Mutating a nanobody against UPF0235 protein L21SP4_01839

The target is UPF0235 protein L21SP4_01839, from the PVC group.

Target sequence: MPWLSQTDDGVVLRVRVSPRSSKTGVQGEYGDELKIRLQSPPVDGKANKALLKFLAEKLGTAPGCLELRSGERGRSKRILVRGLGCEDIRRKLT

Starting nanobody, numbered sequentially along the chain: QVQLVETGGGLVQPGGSLRLSCTASGFTFSPKFMTWYRQAPGKQRELVAVIFINKPLSNYTDSVRGRFTISRDNTKNMVYLQMNSLKPEDTAVYYCNVSGSKSWGQGTQVTVSS

In silico complex, binder last:
Amino acid sequence: MPWLSQTDDGVVLRVRVSPRSSKTGVQGEYGDELKIRLQSPPVDGKANKALLKFLAEKLGTAPGCLELRSGERGRSKRILVRGLGCEDIRRKLT
Amino acid sequence: QVQLVETGGGLVQPGGSLRLSCTASGFTFSPKFMTWYRQAPGKQRELVAVIFINKPLSNYTDSVRGRFTISRDNTKNMVYLQMNSLKPEDTAVYYCNVSGSKSWGQGTQVTVSS
């Protein structure tokens, strides 16, 4: 699964964000990334917080279990999820 | 080096309970979290639960959520796993670990069978 990677610290998600969308939601798999639409403006701290909140809600977990690992200012982001396995995450996001 | 000792496993009937304990020693770093894993025969080791050391936060894989509770003793380097409503699919060797460690203990066997 190219957009999910198991590591010793948790599962890393590779996502691509489409900002300024009419709805927030998962668009689908695209190459090695999961595409996610956000209503928020792009690439600042507020957009990143909105992304993490959306993912935590979709995954049924607290935002504190998610950490942005890269892509703070870009559309391509890596997010670490602690306490869920790859199958749990795949089932909840697809 | 880091030493991890898991105890509390055993044979139990479906619906039963067990409490696992883990003692961690020999590290010179401050771990951010402690984790329980399990490995059934012929399968890869899988995550069960995580507890953060400096936050009031725990998380669980979906297959055990609501049945297992991870906890720790703040005065000791110990972590526990309370396992309730055990099912045959929970049969595995259970391992604990600390963040930053690449060492593993021998684990403790949990067998759920009628």
């Amino acid at each position: 699964m190219p957009w999910l990677s198991q590591t010793d610290d948790g599962v890393v998600l590779r996502v691509r964000v489409s900002p300024r969308s009419s709805k927030t939601g998962v668009q689908g798999e695209y190459g090695d990334e999961l595409k996610i639409r956000l209503q928020s403006p792009p690439v600042d701290g507020k957009a990143n917080k909105a992304l993490l909140k959306f993912l935590a809600e979709k995954l049924g977990t607290a935002p504190g279990c998610l950490e942005l690992r890269s892509g703070e200012r870009g559309r391509s982001k890596r997010i670490l999820v602690r306490g869920l396995g790859c199958e749990d995450i795949r089932r909840k996001l697809t | 080096q880091v030493q991890l000792v898991e105890t509390g496993g055993g044979l139990v009937q479906p619906g039963g309970s067990l409490r696992l304990s883990c003692t961690a020693s020999g590290f010179t770093f401050s771990p951010k979290f402690m984790t329980w894993y399990r490995q059934a025969p012929g399968k890869q080791r899988e995550l069960v639960a995580v507890i953060f050391i400096n936050k009031p936060l725990s998380n669980y894989t979906d297959s055990v959520r609501g049945r297992f509770t991870i906890s720790r003793d703040n005065t000791k380097n110990m972590v526990y796993l309370q396992m309730n409503s055990l099912k045959p699919e929970d049969t595995a060797v259970y391992y604990c670990n600390v963040s930053g460690s690449k060492s593993w203990g021998q684990g403790t066997q949990v067998t759920v069978s009628s």

All structures and binding effects here are computational predictions, not experimental measurements.

Step 1. The starting nanobody, our first template, receives T28D, K55R and L57A. Its Thr28 has no steady target contact, Lys55 grazes target Gly64, and Leu57 packs against target Gly64 and Cys65. True or false: this variant is predicted to bind less tightly than the template? Result: True, and it has no reliable pose. Shortening Leu57 may remove useful packing, though any of the mutations could be responsible. The template stays.

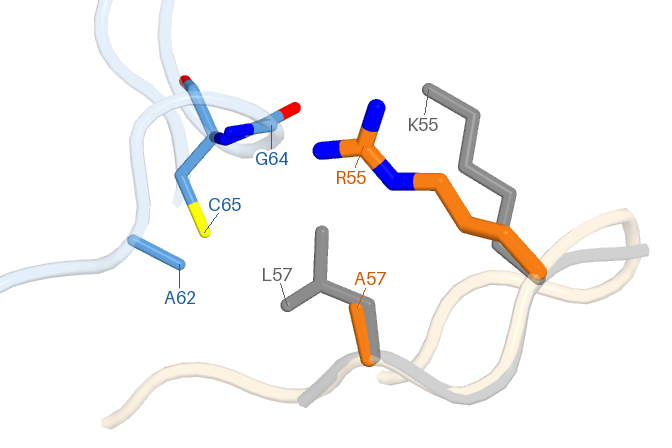
L57A and K55R, overlaid on the template's pose near target Ala62, Gly64 and Cys65, with old side chains gray, new ones orange and target residues blue. Dashes in these pictures mark polar contacts in a single prediction; the discussion ignores those that don't recur across predictions.

Step 2. S99E puts a negative charge in the binder's CDR3 loop, where Ser99 makes no steady target contact. Is it tolerated without loss of predicted affinity? Result: No, predicted affinity falls, and the variant cannot be placed with confidence. The contacts do not explain why. Ser99 remains.

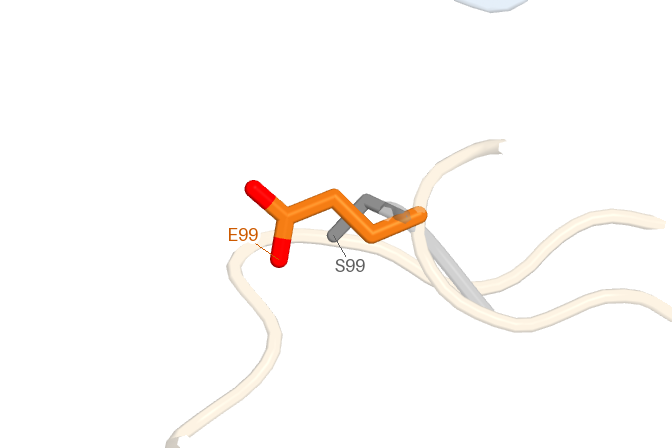
S99E, overlaid on the template's pose, with no target residue close enough to draw.

Step 3. L57W swaps the CDR2 leucine lying against target Gly64 and Cys65 for tryptophan. Will the modelled target be bound less tightly? Result: Yes, less tightly, with no dependable binding position. The large, rigid ring may fit this patch less well than leucine's branched chain, and the mutation is dropped.

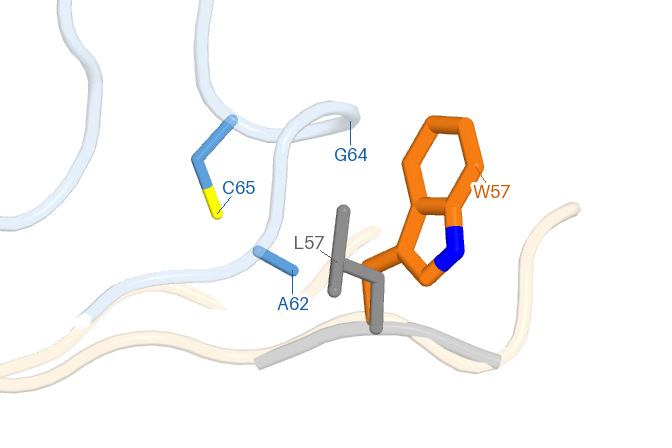
L57W, overlaid on the template's pose beside target Ala62, Gly64 and Cys65.

Step 4. F52V, K55N and L57N all alter CDR2. Binder Phe52 packs against target Cys65 and Arg82, Lys55 brushes Gly64, and Leu57 covers Gly64 and Cys65. Does the variant gain or lose predicted affinity? Result: It loses affinity in the model, and its placement is uncertain. Removing two hydrophobic contacts around target Cys65 is a plausible cause, but the effects cannot be separated. None is kept.

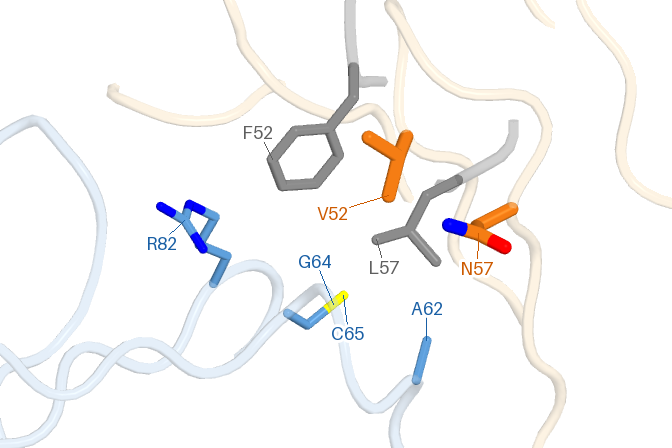
L57N and F52V with target Ala62, Gly64, Cys65 and Arg82.

Step 5. V50Q, L57I and N59S come together. Binder Val50 lightly touches target Arg82 and Gly83, and Leu57 rests on Gly64 and Cys65. Binder Asn59 hydrogen-bonds to target Thr61 and the Arg82 backbone while packing against Cys65 and Gly83. Would predicted binding be better or worse than the template's? Result: Worse, without a trustworthy pose. Serine may be too short to bridge asparagine's partners, although the other mutations could also matter. The template stands.

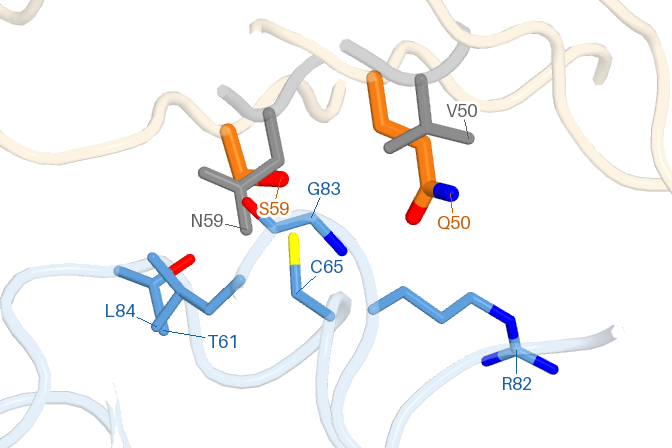
N59S and V50Q with target Thr61, Cys65, Arg82, Gly83 and Leu84.

Step 6. N59H alone replaces the binder amide that links target Thr61 and the Arg82 backbone. True or false: the variant is expected to bind less tightly than the template? Result: True, and no clear pose emerges. Histidine can form hydrogen bonds, but its ring probably presents them in a different geometry. Asn59 stays.

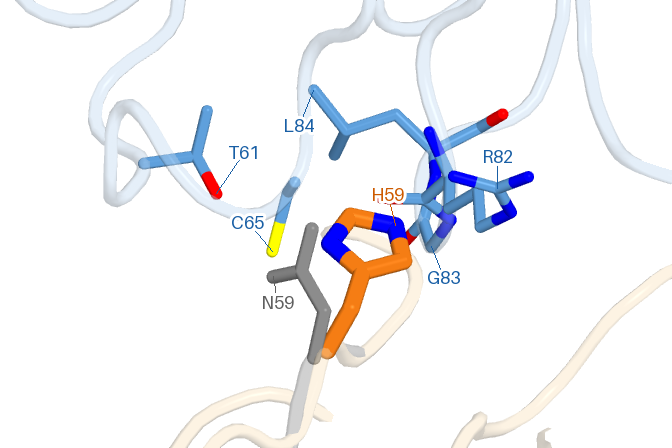
N59H, overlaid on the template's pose near target Thr61, Cys65, Arg82, Gly83 and Leu84.

Step 7. N59F puts phenylalanine where binder Asn59 both hydrogen-bonds to the target and packs against its Cys65 and Gly83. Is predicted affinity preserved? Result: No, it drops, and the model cannot settle on a complex. A phenyl ring cannot supply the amide's hydrogen bonds and may crowd the site. It is not adopted.

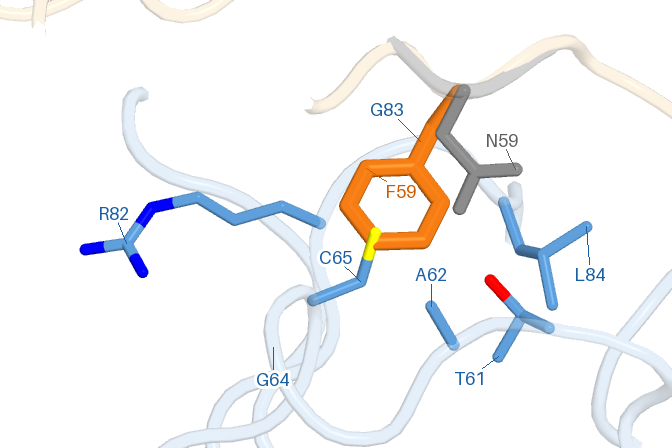
N59F, overlaid on the template's pose, with target residues including Thr61, Cys65, Arg82 and Gly83.

Step 8. F33V, V50L and N59R change three binder residues near target Arg82. Phe33 packs against it and Asp9, Val50 grazes it and Gly83, and Asn59 bonds to its backbone and to target Thr61. Will predicted binding be less tight? Result: Yes, and the pose is unresolved. A long, positive side chain near Arg82 may be unwelcome, but this combination cannot establish that. All three are discarded.

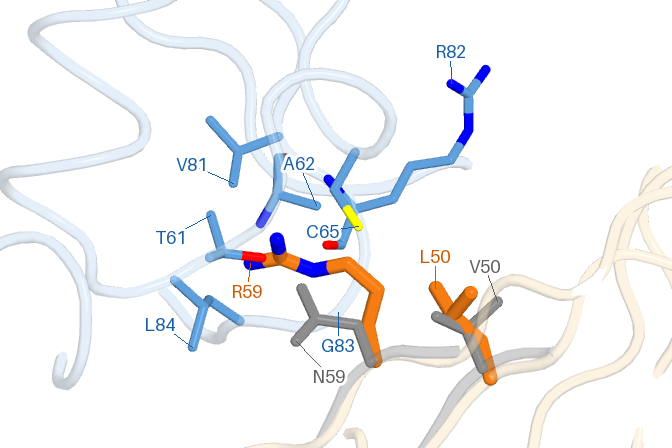
N59R and V50L, overlaid on the template's pose, with target residues including Thr61, Cys65, Arg82 and Gly83.

Step 9. F33L, F52V and L57F reshape the binder's hydrophobic contacts: Phe33 with target Asp9 and Arg82, Phe52 with Cys65 and Arg82, and Leu57 with Gly64 and Cys65. Is affinity predicted to rise or fall? Result: It falls in the prediction, which yields no reliable arrangement. All three positions stay hydrophobic, suggesting that shape matters as well. The template is unchanged.

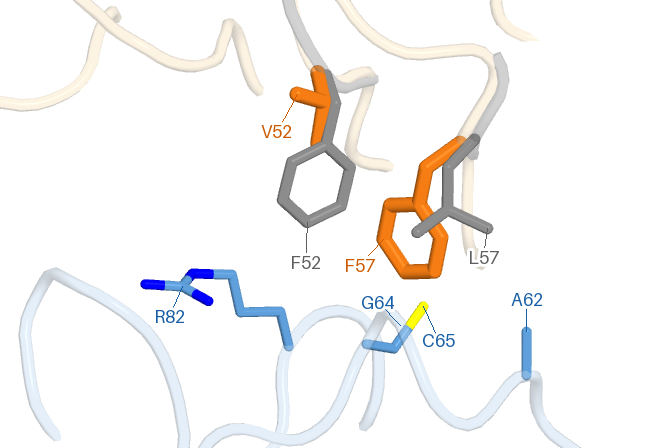
L57F and F52V with target Ala62, Gly64, Cys65 and Arg82.

Step 10. L57D places a carboxylate where binder Leu57 meets target Gly64 and Cys65. Would this variant be expected to bind better or worse than the template? Result: Worse, and it cannot be positioned confidently. Aspartate probably sacrifices nonpolar packing and brings a charge that these neutral residues cannot balance. Leu57 is retained.

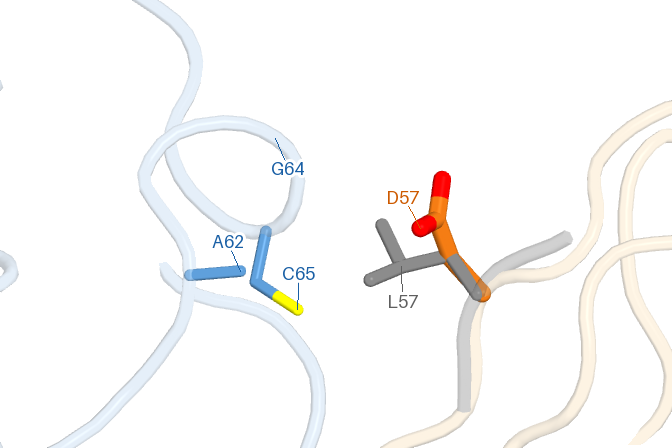
L57D, overlaid on the template's pose beside target Ala62, Gly64 and Cys65.

Step 11. L57F now appears alone, offering an aromatic ring in place of the binder leucine on target Gly64 and Cys65. True or false: predicted binding is weaker than the template's? Result: True, with no convincing pose. Taken with tryptophan and aspartate, this suggests the patch prefers leucine's particular size and nonpolar shape. The template stays.

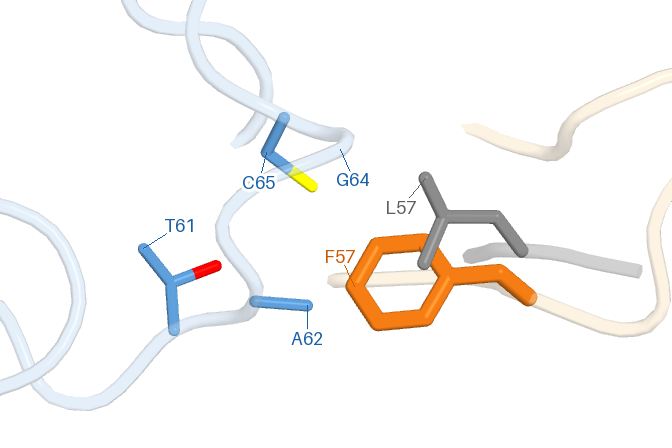
L57F with target Thr61, Ala62, Gly64 and Cys65.

Step 12. V50P, L57I and N59E alter the binder's light touch on target Arg82 and Gly83, its packing on Gly64 and Cys65, and its hydrogen bonds to Thr61 and Arg82, respectively. Are they tolerated without loss of computed affinity? Result: No, computed affinity declines and the placement is doubtful. Proline may distort the binder's strand, and glutamate lacks asparagine's side-chain hydrogen-bond donor, but neither is tested alone. The set is dropped.

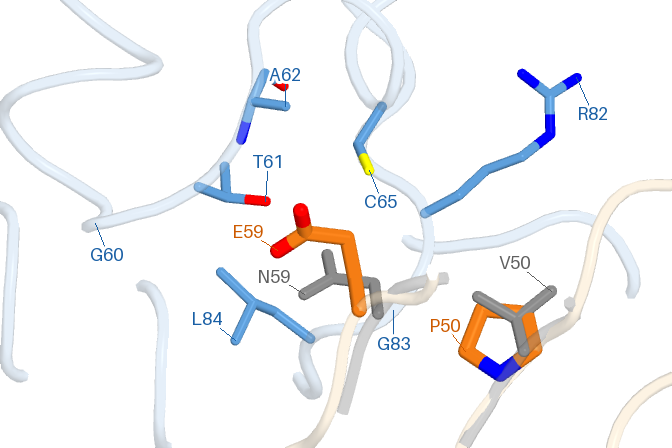
N59E and V50P, overlaid on the template's pose, with target residues including Thr61, Cys65, Arg82 and Gly83.

Step 13. F33Q replaces the CDR1 ring that packs against target Asp9 and Arg82 with a neutral amide. Will the target be bound less tightly in the prediction? Result: No, more tightly. Gln33 hydrogen-bonds to the target's Asp9 backbone and to Arg82, while still packing against Arg82. Binder Leu57 also gains contact with target Ala62. An amide that both donates and accepts hydrogen bonds seems to suit this polar spot better than a phenyl ring. This variant becomes the template.

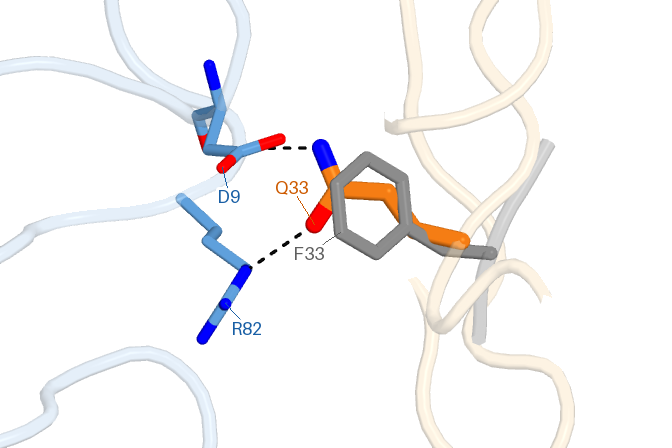
F33Q with target Asp9 and Arg82.

Step 14. Q33K puts lysine in place of the binder glutamine that bonds to the target's Asp9 backbone and Arg82. Does the variant gain or lose predicted affinity? Result: It is predicted to lose a great deal, and has no dependable pose. Despite the acidic Asp9 nearby, lysine may be repelled by Arg82, and it cannot accept a hydrogen bond from it. Gln33 stays.

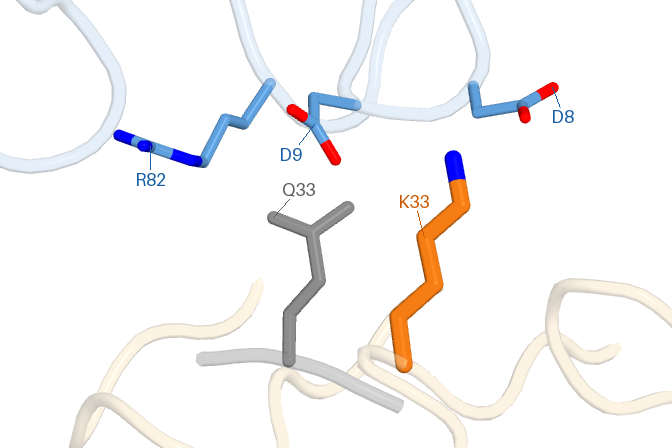
Q33K with target Asp8, Asp9 and Arg82.

Step 15. Q33E, N59D and K102L are combined. Binder Gln33 hydrogen-bonds to target Asp9 and Arg82, Asn59 to target Thr61 and Arg82, and Lys102 forms a salt bridge with target Asp8. Would modelled binding be better or worse than the template's? Result: Far worse, with no credible placement. Turning two amides into acids removes hydrogen-bond donors, and leucine cannot form the salt bridge. Any of these could contribute, and none is carried forward.

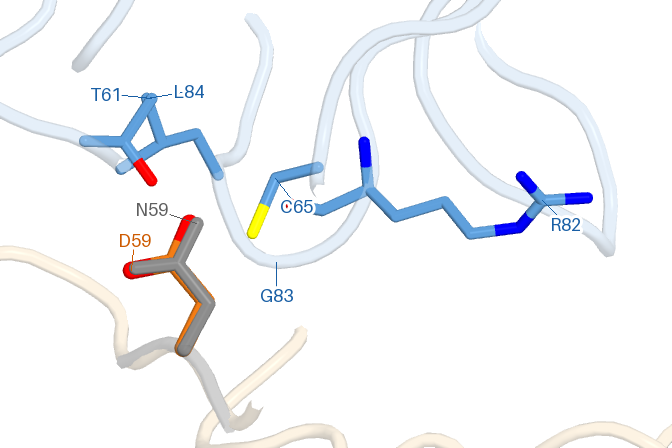
N59D, overlaid on the template's pose near target Thr61, Cys65, Arg82, Gly83 and Leu84.

Step 16. F52W, S99E and S101N are made together. Binder Phe52 packs against target Cys65 and Arg82, Ser99 now grazes target Asp9, and Ser101 has no steady contact. True or false: the variant is predicted to bind less tightly than the template? Result: False; predicted binding is much tighter, and this becomes the template. Trp52 packs against the same two residues, while Asn101 makes no steady contact. Glu99 forms a salt bridge with target Arg82, though it also lies against the like-charged Asp9. Binder Val50 now packs against Arg82, and binder Thr61 regains a backbone hydrogen bond to target Gly83 and packs against Leu84. Binder Gln33 loses both hydrogen bonds, and binder Lys32 no longer sits close to the similarly positive Arg82. The broader ring and the salt bridge may both help, but neither can take the credit alone. S99E by itself fared worse in step 2, so its effect may depend on the surrounding residues.

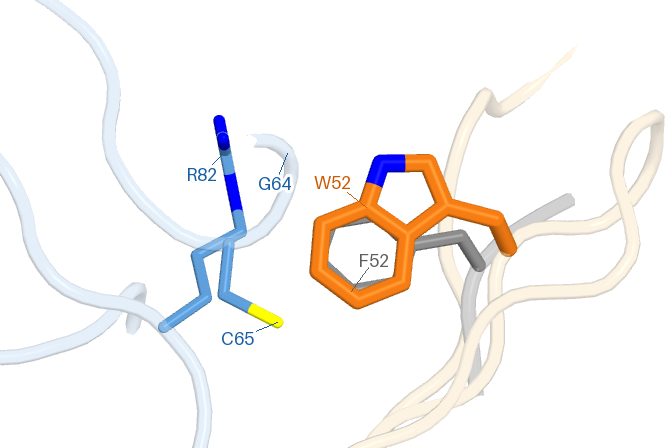
F52W with target Gly64, Cys65 and Arg82.

Step 17. N59L substitutes a similarly sized nonpolar side chain for the binder asparagine that still bonds to target Thr61 and the Arg82 backbone. Is it tolerated without loss of predicted affinity? Result: No, the predicted loss is large and the pose becomes uncertain. Together with histidine and phenylalanine, this suggests that the site needs well-placed hydrogen bonds as well as the right size. Asn59 is kept.

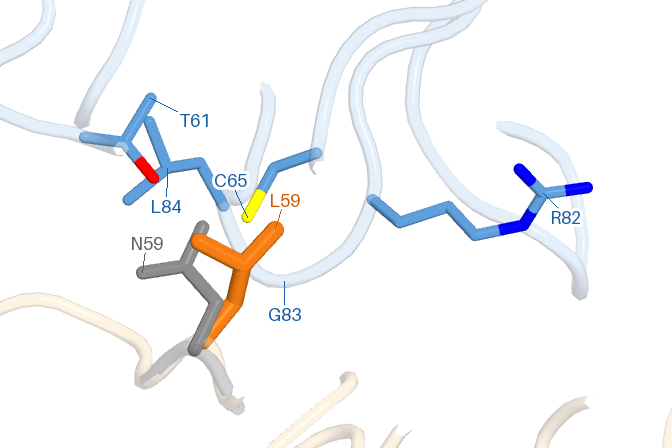
N59L, overlaid on the template's pose near target Thr61, Cys65, Arg82, Gly83 and Leu84.

Step 18. V50I, L57Y and S58T each enlarge a CDR2 side chain. Binder Val50 packs against target Arg82, Leu57 against Gly64 and Cys65, and Ser58 just brushes Cys65. Will the modelled target be bound less tightly? Result: Yes, far less tightly, with no reliable pose. Tyrosine may share the difficulty of the other rings at position 57, though the accompanying mutations could contribute. The template stays.

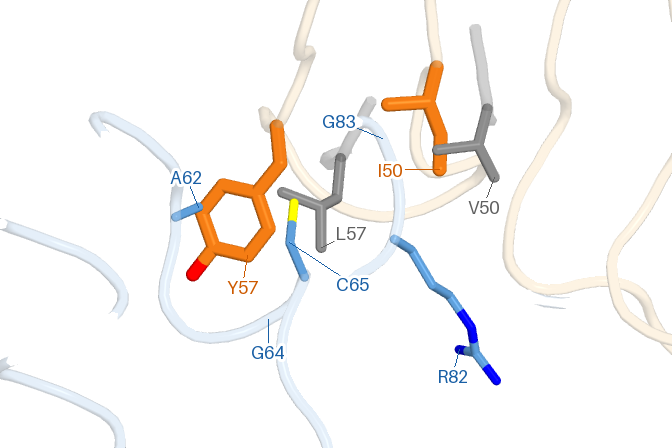
L57Y and V50I with target Ala62, Gly64, Cys65, Arg82 and Gly83.

The best design is the template from step 16, carrying F33Q, F52W, S99E and S101N. It is predicted to bind far better than the starting nanobody, with moderate confidence in the modelled interface.

Final sequence: QVQLVETGGGLVQPGGSLRLSCTASGFTFSPKQMTWYRQAPGKQRELVAVIWINKPLSNYTDSVRGRFTISRDNTKNMVYLQMNSLKPEDTAVYYCNVEGNKSWGQGTQVTVSS

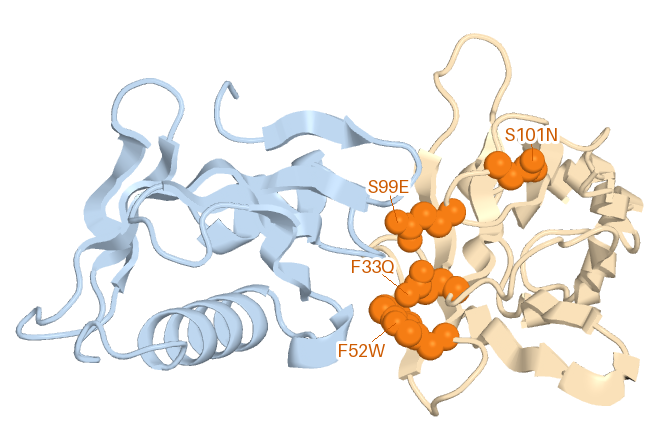
The final complex, with the target pale blue, the binder pale orange and side chains that differ from the start shown as orange spheres.

The predictions favor a binder that surrounds target Arg82 and covers Cys65. Around Arg82, that means a neutral glutamine at binder position 33, valine at 50, a large aromatic at 52 and glutamate at 99, with Trp52 and Glu99 supported only as part of a combination. Position 57 favors leucine against target Gly64 and Cys65, and position 59 favors asparagine, bridging target Thr61 and the Arg82 backbone.

Framework residues, never mutated here, complete the modelled interface. Binder Tyr37 bonds to the target's Asp8 backbone, Leu47 packs against Gly10, and binder Thr61 meets Gly83 and Leu84. Binder Asp62 forms salt bridges with target Arg91 and Lys92, despite lying near the like-charged Asp88.

The predictions argue against lysine at binder position 33, aromatic rings or aspartate at 57, and rings or nonpolar side chains in place of Asn59.